Substitutions in a nanobody against bS18-alanine N-acetyltransferase

The target is [ribosomal protein bS18]-alanine N-acetyltransferase from Pseudomonadota: MTDLFKVLPMTAAHLDEVVRIEALSFYEPWSSASVESSLNKDGCFVAVDSSDTVVGYLIFSYIFDEGELLRIAVHPLHKRKGIASLLIRQMLNEAKARNIKHWFLEVRASNSPAIRIYEKFGFTVMGRRKSYYKGPHGKEDAITMHLNGS

The starting nanobody, numbered sequentially rather than by an antibody scheme: QVQLQESGGGLVQAGGSLRLSCAASERSITRYVIGWFRQGPGKEREFAAAIVGPRARTYYADSVKGRFTISRDNDKNTVYLQMNSLKPDDTAVYYCAASTSRDPSLVYIVGAYNYWGQGTQVTVSS

Here is the predicted structure of the unmutated complex.
């Protein structure tokens, strides 16, 4: 059952694994409290393997007809297995039930793999925010992207 | 629970300008409707302006349209109300408020806002 993944709603039982992946994935990881707060406010999903181990997650917010991808990460040992795409597809599927007509995100300008994935789903660049992201080697620009419709 | 803190109020002559700030305790304030309400002496709290969502869609009361501009700086987690061409009738305590309501028709409705700042006094003299 290797390479079989499914996407589930995130619950409190997933928090420790999500926080672990946060720490592996981001220079400035969200705290456990921040992730937990999102469970009650935001759209939160995990990707799990056949053993129900969390291998990735996605958090989005929405208001009126606008959605925003807030966080997405895949465990480093499971990258390039289509997990990010499964998570994004689940987020976009929420659009019908929630009347979301526009999606927004921000991504490091240097993160070409992520940008290519977003473009495959139909996201287009809408702007650039100079020196937006902190990193171990100084600040980096953000690319802002938009998807119109489903 | 988001916490809101207003600043920038004061005394100004008619025709003048002030800029109010509303600092929020949570990052990513684009998930809220952030509104400004005001309460003049002896009056009920009334809607002035709101900003919502990643596109920063804006809403204004007719009484302030064209004179007030609401804006947002997501990096500073702050919403601003630029008030120009002030009139004595604009004298009020101005409150910043936040709502998680997903119904656009409730943007104007004071009861739909769950989180409130303490208010900042604006006084416009003749």
């Amino acid at each position: 059952m290797t390479d079989l993944f499914k996407v589930l709603p995130m619950t409190a039982a997933h928090l420790d694994e999500v926080v672990r992946i946060e720490a592996l994935s981001f220079y400035e990881p969200w705290s456990s409290a921040s992730v937990e707060s999102s469970l009650n406010k935001d759209g939160c999903f995990v990707a799990v393997d056949s053993s129900d181990t969390v291998v990735g997650y996605l958090i989005f917010s929405y208001i009126f007809d606008e959605g925003e991808l807030l966080r997405i990460a895949v465990h480093p040992l499971h990258k390039r297995k289509g997990i990010a795409s499964l998570l994004i597809r689940q987020m976009l599927n929420e659009a019908k039930a929630r009347n979301i007509k526009h999606w927004f995100l921000e991504v490091r300008a240097s993160n070409s793999p992520a940008i290519r994935i977003y473009e495959k789903f139909g996201f287009t660049v809408m702007g650039r925010r100079k020196s937006y992201y902190k990193g171990p080697h100084g600040k980096e620009d953000a690319i802002t992207m938009h998807l119109n419709g489903s | 629970q988001v916490q809101l803190q207003e600043s920038g109020g004061g005394l100004v002559q008619a025709g003048g300008s002030l800029r109010l700030s509303c600092a929020a305790s949570e990052r990513s304030i684009t998930r809220y409707v952030i509104g400004w309400f005001r309460q003049g002496p002896g009056k009920e709290r009334e809607f002035a302006a709101a900003i919502v969502g990643p596109r920063a869609r804006t809403y204004y009361a007719d009484s302030v349209k064209g004179r007030f501009t609401i804006s947002r700086d997501n990096d500073k987690n702050t919403v601003y109300l630029q008030m120009n061409s002030l009139k004595p009738d604009d004298t009020a305590v101005y409150y910043c408020a936040a709502s998680t309501s997903r119904d656009p028709s409730l943007v104007y409705i004071v009861g739909a806002y769950n989180y409130w700042g303490q208010g900042t006094q604006v006084t416009v003299s003749s």

Every structure and outcome here is a computed prediction, with nothing measured in the lab.

The first candidate combines R31G in CDR1 with R55K in CDR2. The binder's R31 forms a salt bridge with target D42 but lies near the like-charged K41. Its R55 pairs with target D65 and E66 and rests against H102 and F104. The candidate is predicted to bind more weakly than the starting design, which remains the baseline. G31 makes a backbone hydrogen bond to target K41, K55 hydrogen-bonds to target H102, and binder R27 takes over D42. Both replaced arginines' salt bridges are gone, however, as is one from binder E26 to K41, and these losses probably outweigh the gains.

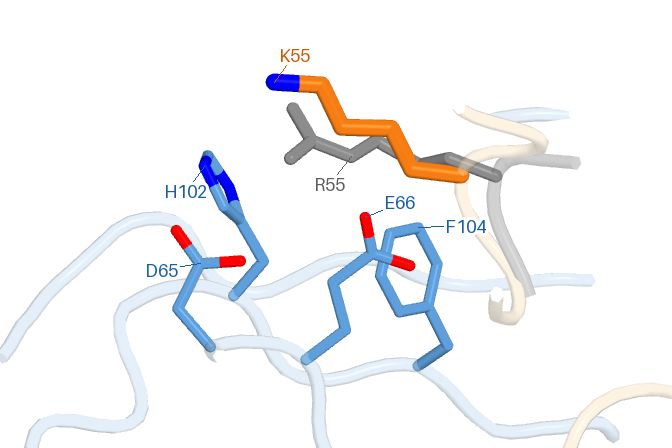
R55K beside target D65, E66, H102 and F104, with the old side chain gray, the new one orange and target residues blue. Here and below, any dashes link polar atoms that lie close in one sampled model; the text goes by what most predictions agree on, which may be fewer bonds.

R31Q changes only the arginine that pairs with target D42. By the model, this candidate is less likely to bind. The glutamine settles against target S61, and binder R102 loses its contact with target I63. The salt bridge seems to be worth more than relief from the nearby positive charge.

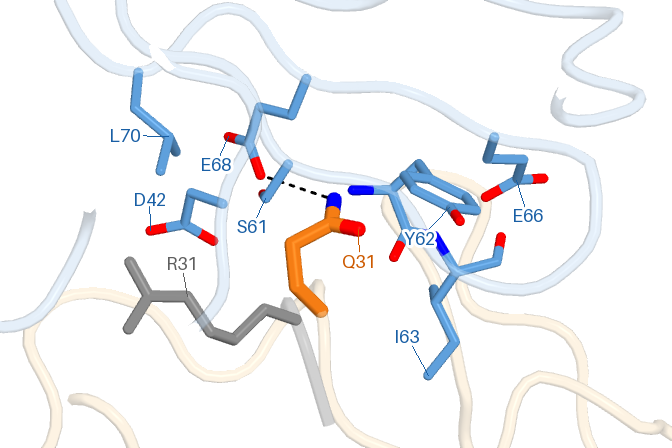
R31Q among target residues including D42, S61, I63 and E68.

Next, G53R accompanies R55K. Binder G53 only grazes target I63 and E66, while R55 holds the acidic pair D65 and E66. Predicted binding is far weaker, and the nanobody cannot be placed reliably. An arginine at 53 may crowd the loop, though the two substitutions are not separated here.

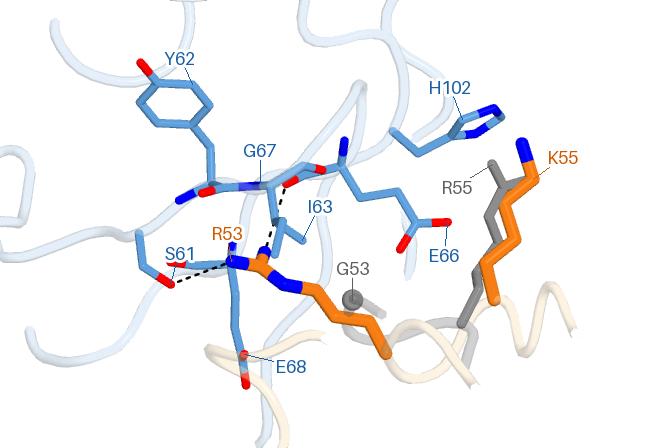
G53R and R55K with target residues including I63, E66, E68 and H102.

T30S removes a methyl group from the CDR1 threonine that hydrogen-bonds to target E68. Predicted binding is essentially unchanged, and the baseline keeps its threonine. Serine makes the same bond, suggesting that the methyl contributes little.

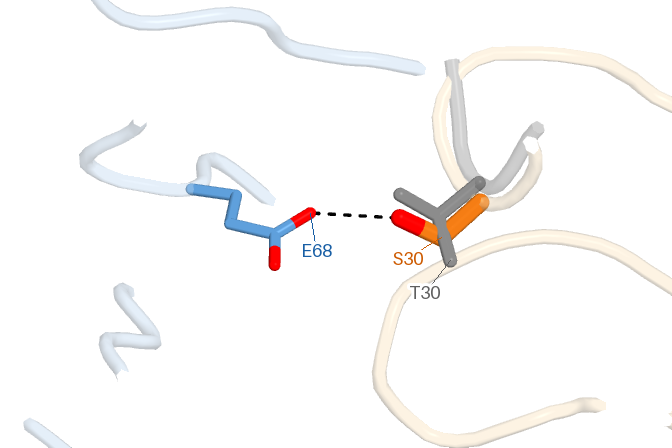
T30S beside target E68.

Y59V shortens a CDR2 residue whose ring lies against target F64. The model finds this candidate much less likely to bind and gives it no dependable arrangement on the target. Valine is presumably too short to replace the tyrosine, either against F64 or in supporting the binder's own loops.

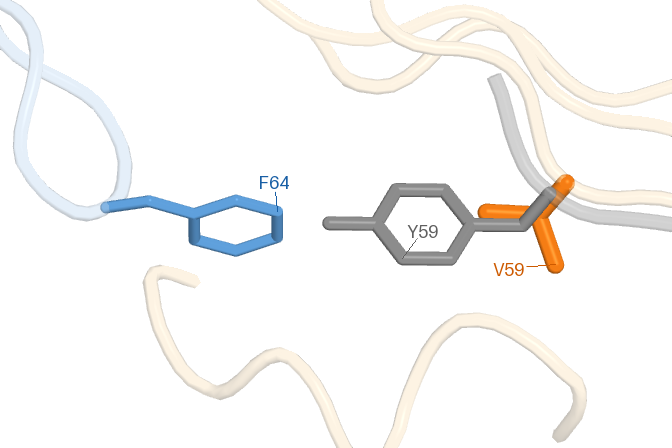
Y59V beside target F64.

G53F and P104I replace the glycine skirting target I63 and E66 and the CDR3 proline resting on target F64. The pair is predicted to bind far more weakly. With no trustworthy complex to inspect, bulk at 53 and loss of the proline's shape are both plausible causes.

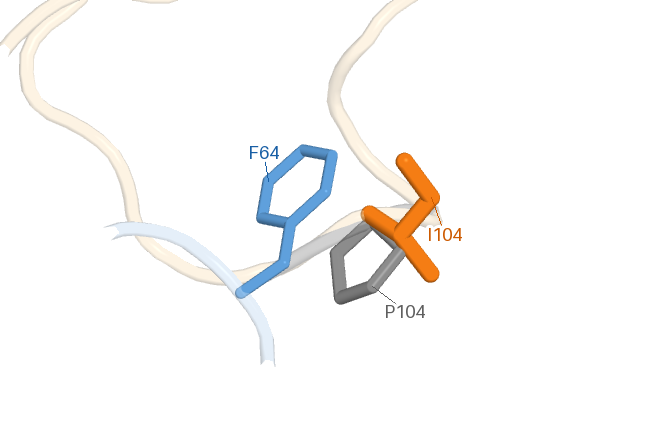
P104I near target F64, with the variant laid onto the earlier design's pose.

P54I replaces the CDR2 proline that sits against target E66, E68 and F104. This candidate is predicted to bind more tightly and becomes the baseline. I54 still touches E68 and F104 and adds a backbone hydrogen bond to E66. Proline has no amide hydrogen, so replacing it probably lets the loop bond to this target strand. CDR1 also shifts: binder R31 moves away from target K41 and meets S61 and L70, while binder E26 and T30 lose their bonds to the target.

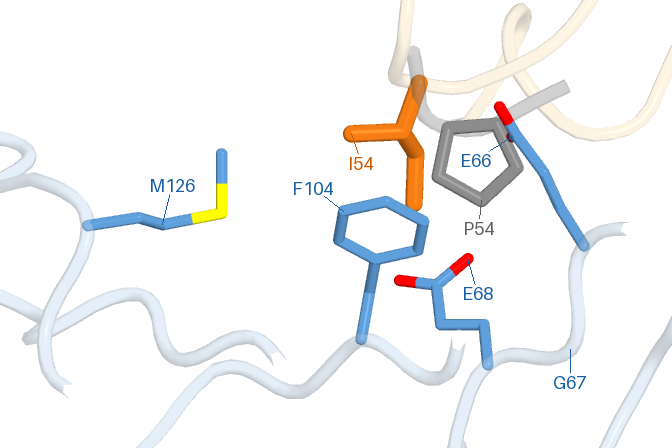
P54I with target E66, G67, E68, F104 and M126.

Y32G is then paired with P104I. Binder Y32 now only brushes target I63, and P104 leans on target F64. Binding becomes much less likely, by the model, and no convincing complex emerges. The tyrosine may brace CDR1, but P104I also appeared in an earlier steep drop and could be responsible.

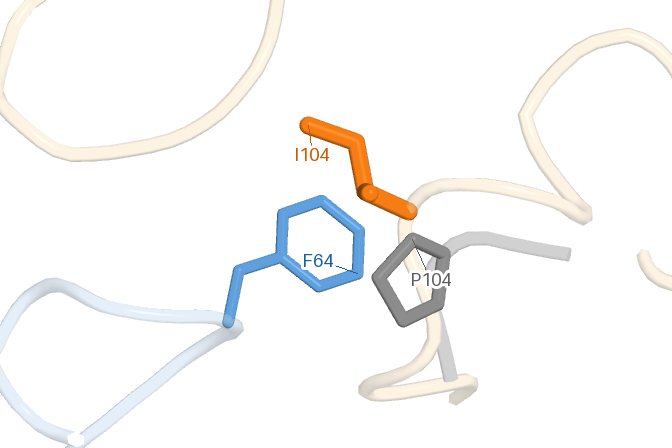
P104I beside target F64.

V52I and G53P alter adjacent CDR2 residues: the valine lies on target I63 and F64, and the glycine just reaches I63 and E66. The prediction is for far weaker binding, with the nanobody's position uncertain. Proline may forbid a backbone conformation that glycine allows, although the larger residue at 52 could contribute.

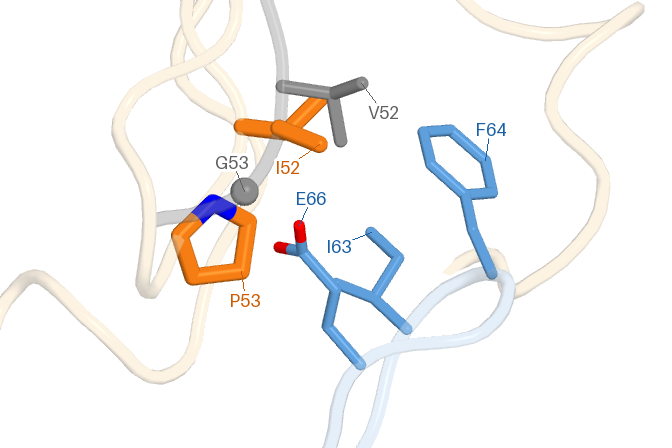
V52I and G53P with target I63, F64 and E66.

I54L moves the branch point of the side chain touching target E68 and F104. It is predicted to bind more weakly. Leucine retains the backbone bond to target E66 and the F104 contact but no longer lies against E68, so shape appears to matter here as well as a free amide.

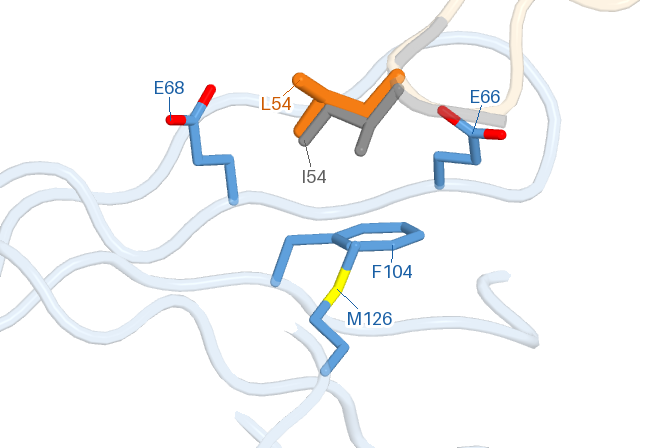
I54L with target E66, E68, F104 and M126.

T30H comes together with R102K. Binder T30 now hardly reaches target I63 and E68. R102, in CDR3, hydrogen-bonds to the backbone of target K41 and Y62, makes a further bond to Y62, and lies against Y62 and I63. The candidate is more likely to bind, by the model, and both substitutions enter the baseline. H30 hydrogen-bonds to target E68, and binder R31 trades its S61 contact for a salt bridge to that same glutamate. K102 keeps only the backbone bond and packing with Y62. The gain plausibly arises around E68, but neither substitution is tested alone.

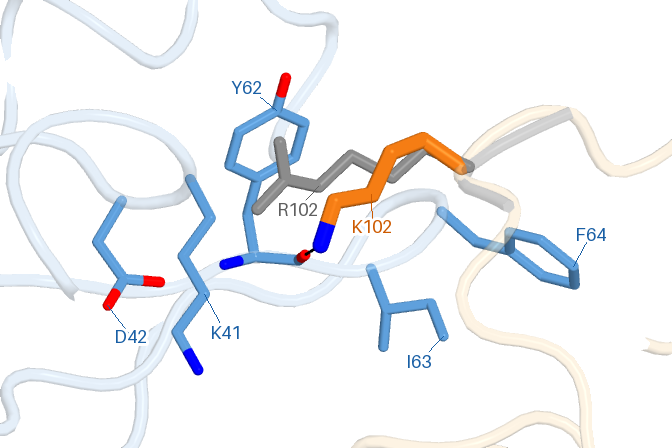
R102K with target K41, D42, Y62, I63 and F64.

G53D and R55S replace the glycine beside target E66 and the arginine that bridges D65 and E66. Predicted binding falls sharply, leaving no well-defined complex. Adding a negative charge while removing a positive one probably sets CDR2 against this acidic patch.

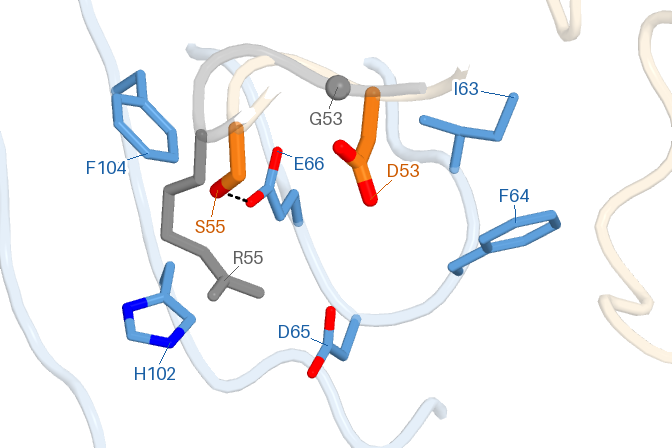
G53D and R55S with target residues including D65, E66, H102 and F104.

V52I and Y59F are conservative substitutions at residues that both contact target F64, with V52 also touching I63. This candidate is predicted to bind more weakly. I52 keeps F64 but loses I63, and F59 makes no persistent contact with the target. Either loss could explain the result, and the hydrophobic fit seems sensitive to small changes.

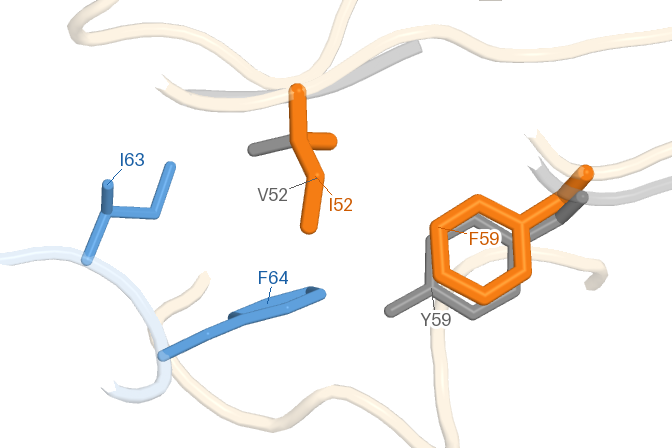
V52I and Y59F with target I63 and F64.

In CDR1, H30Q replaces the histidine bonded to target E68, and Y32D replaces the tyrosine grazing target I63. By the model, the pair is far less likely to bind. Q30 only skims target E68 and E106, D32 stays marginal, and binder R27 ends up near the like-charged target K41. The lost hydrogen bond and a new carboxylate near an acidic surface may both count against it.

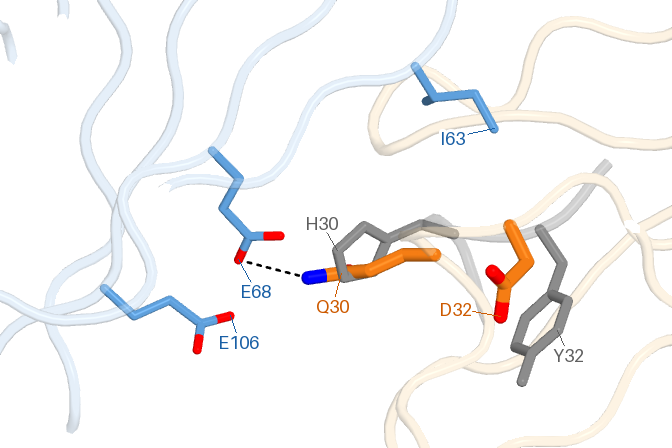
H30Q and Y32D with target I63, E68 and E106.

K102R and P104E change CDR3, where the lysine holds target Y62 and the proline touches F64. The candidate is predicted to bind more tightly and becomes the baseline. R102 recovers its hydrogen bonds with target K41 and Y62 and adds a salt bridge to D42, while E104 still lies against F64. Arginine's broad guanidinium group offers a likely explanation, since it can reach several partners at once, but the glutamate's share is unknown.

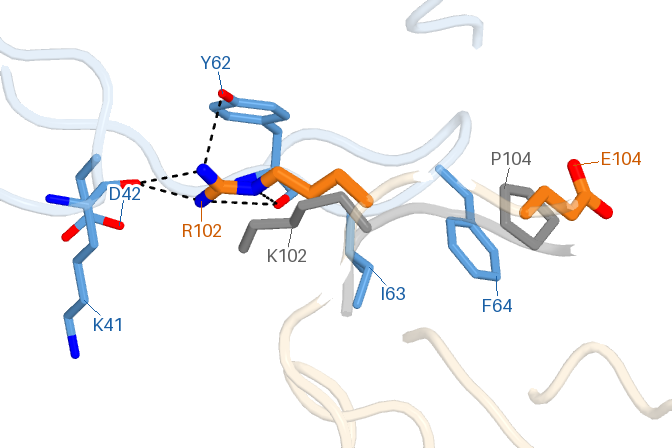
K102R and P104E with target K41, D42, Y62, I63 and F64.

G53S adds a small polar side chain where the binder's glycine lightly touches target E66. The model rates it less likely to bind. Serine both hydrogen-bonds to E66 and presses against it, so the contacts do not explain the decline. The loop may need glycine's backbone freedom.

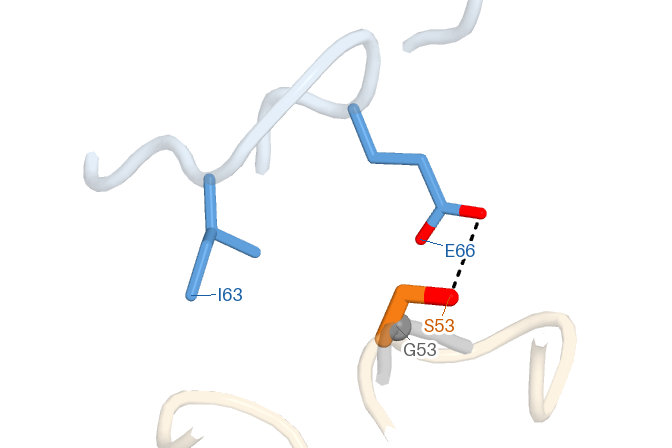
G53S with target I63 and E66.

G53D puts an aspartate at the same spot next to target E66, this time with binder R55 intact. Predicted binding is weaker. D53 contacts E66, bringing its charge close to both target D65 and E66, and binder V33 loses touch with target F64. Repulsion probably adds to a more general cost of replacing this glycine.

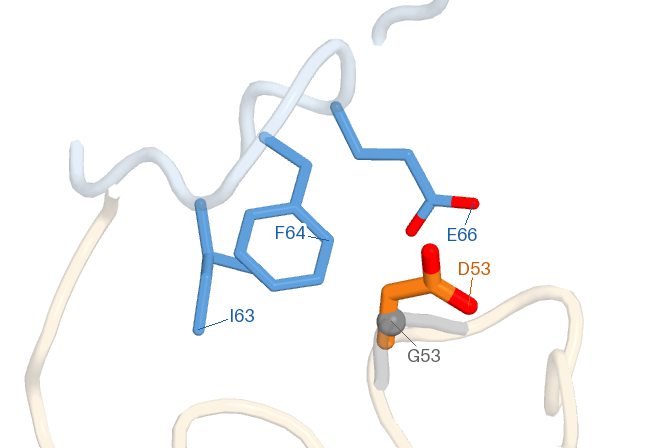
G53D with target I63, F64 and E66.

The best design carries T30H, P54I and P104E, with position 102 back to its original arginine. Its modelled interface is confident, and it is predicted to bind far more tightly than the starting nanobody.

Its sequence is: QVQLQESGGGLVQAGGSLRLSCAASERSIHRYVIGWFRQGPGKEREFAAAIVGIRARTYYADSVKGRFTISRDNDKNTVYLQMNSLKPDDTAVYYCAASTSRDESLVYIVGAYNYWGQGTQVTVSS

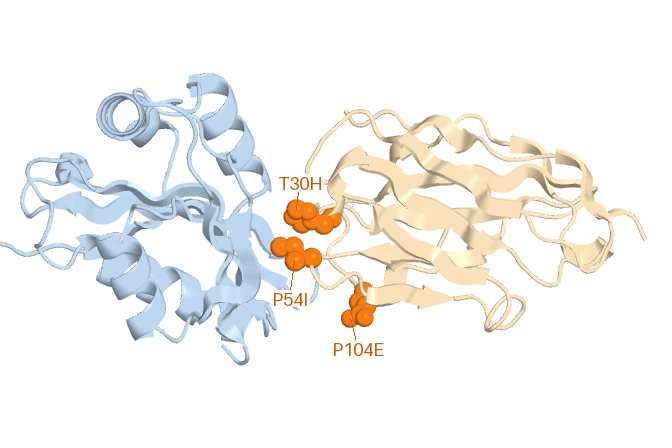
The whole final complex, with the target pale blue, the binder pale orange and the side chains that differ from the start as orange spheres.

The predictions favor a binder that meets the target's acidic residues with positive charges and hydrogen-bond donors. Binder H30 and R31 engage target E68, binder R55 pairs with target D65 and E66, and binder R57 also pairs with D65. At binder position 102, arginine reaches target K41, D42 and Y62, whereas lysine holds only Y62. Position 54 does best with isoleucine among the residues tried, combining a backbone bond to target E66 with packing against target E68 and F104.

The target's hydrophobic I63 and F64 call for closely fitting nonpolar surfaces. Binder V52 covers both, while V33, V107 and E104 gather around F64. Tyrosine is also favored at binder position 59: although it is not among the final complex's main contacts, replacing it with valine alone causes a large predicted loss.

The predictions argue against replacing binder G53, even with a residue that adds contacts, and against removing the charge at 31 or putting an acid beside target D65 and E66. Candidates that change binder Y32, V52 or R55, or that carry P104I, also fare worse, though that evidence comes only from paired substitutions.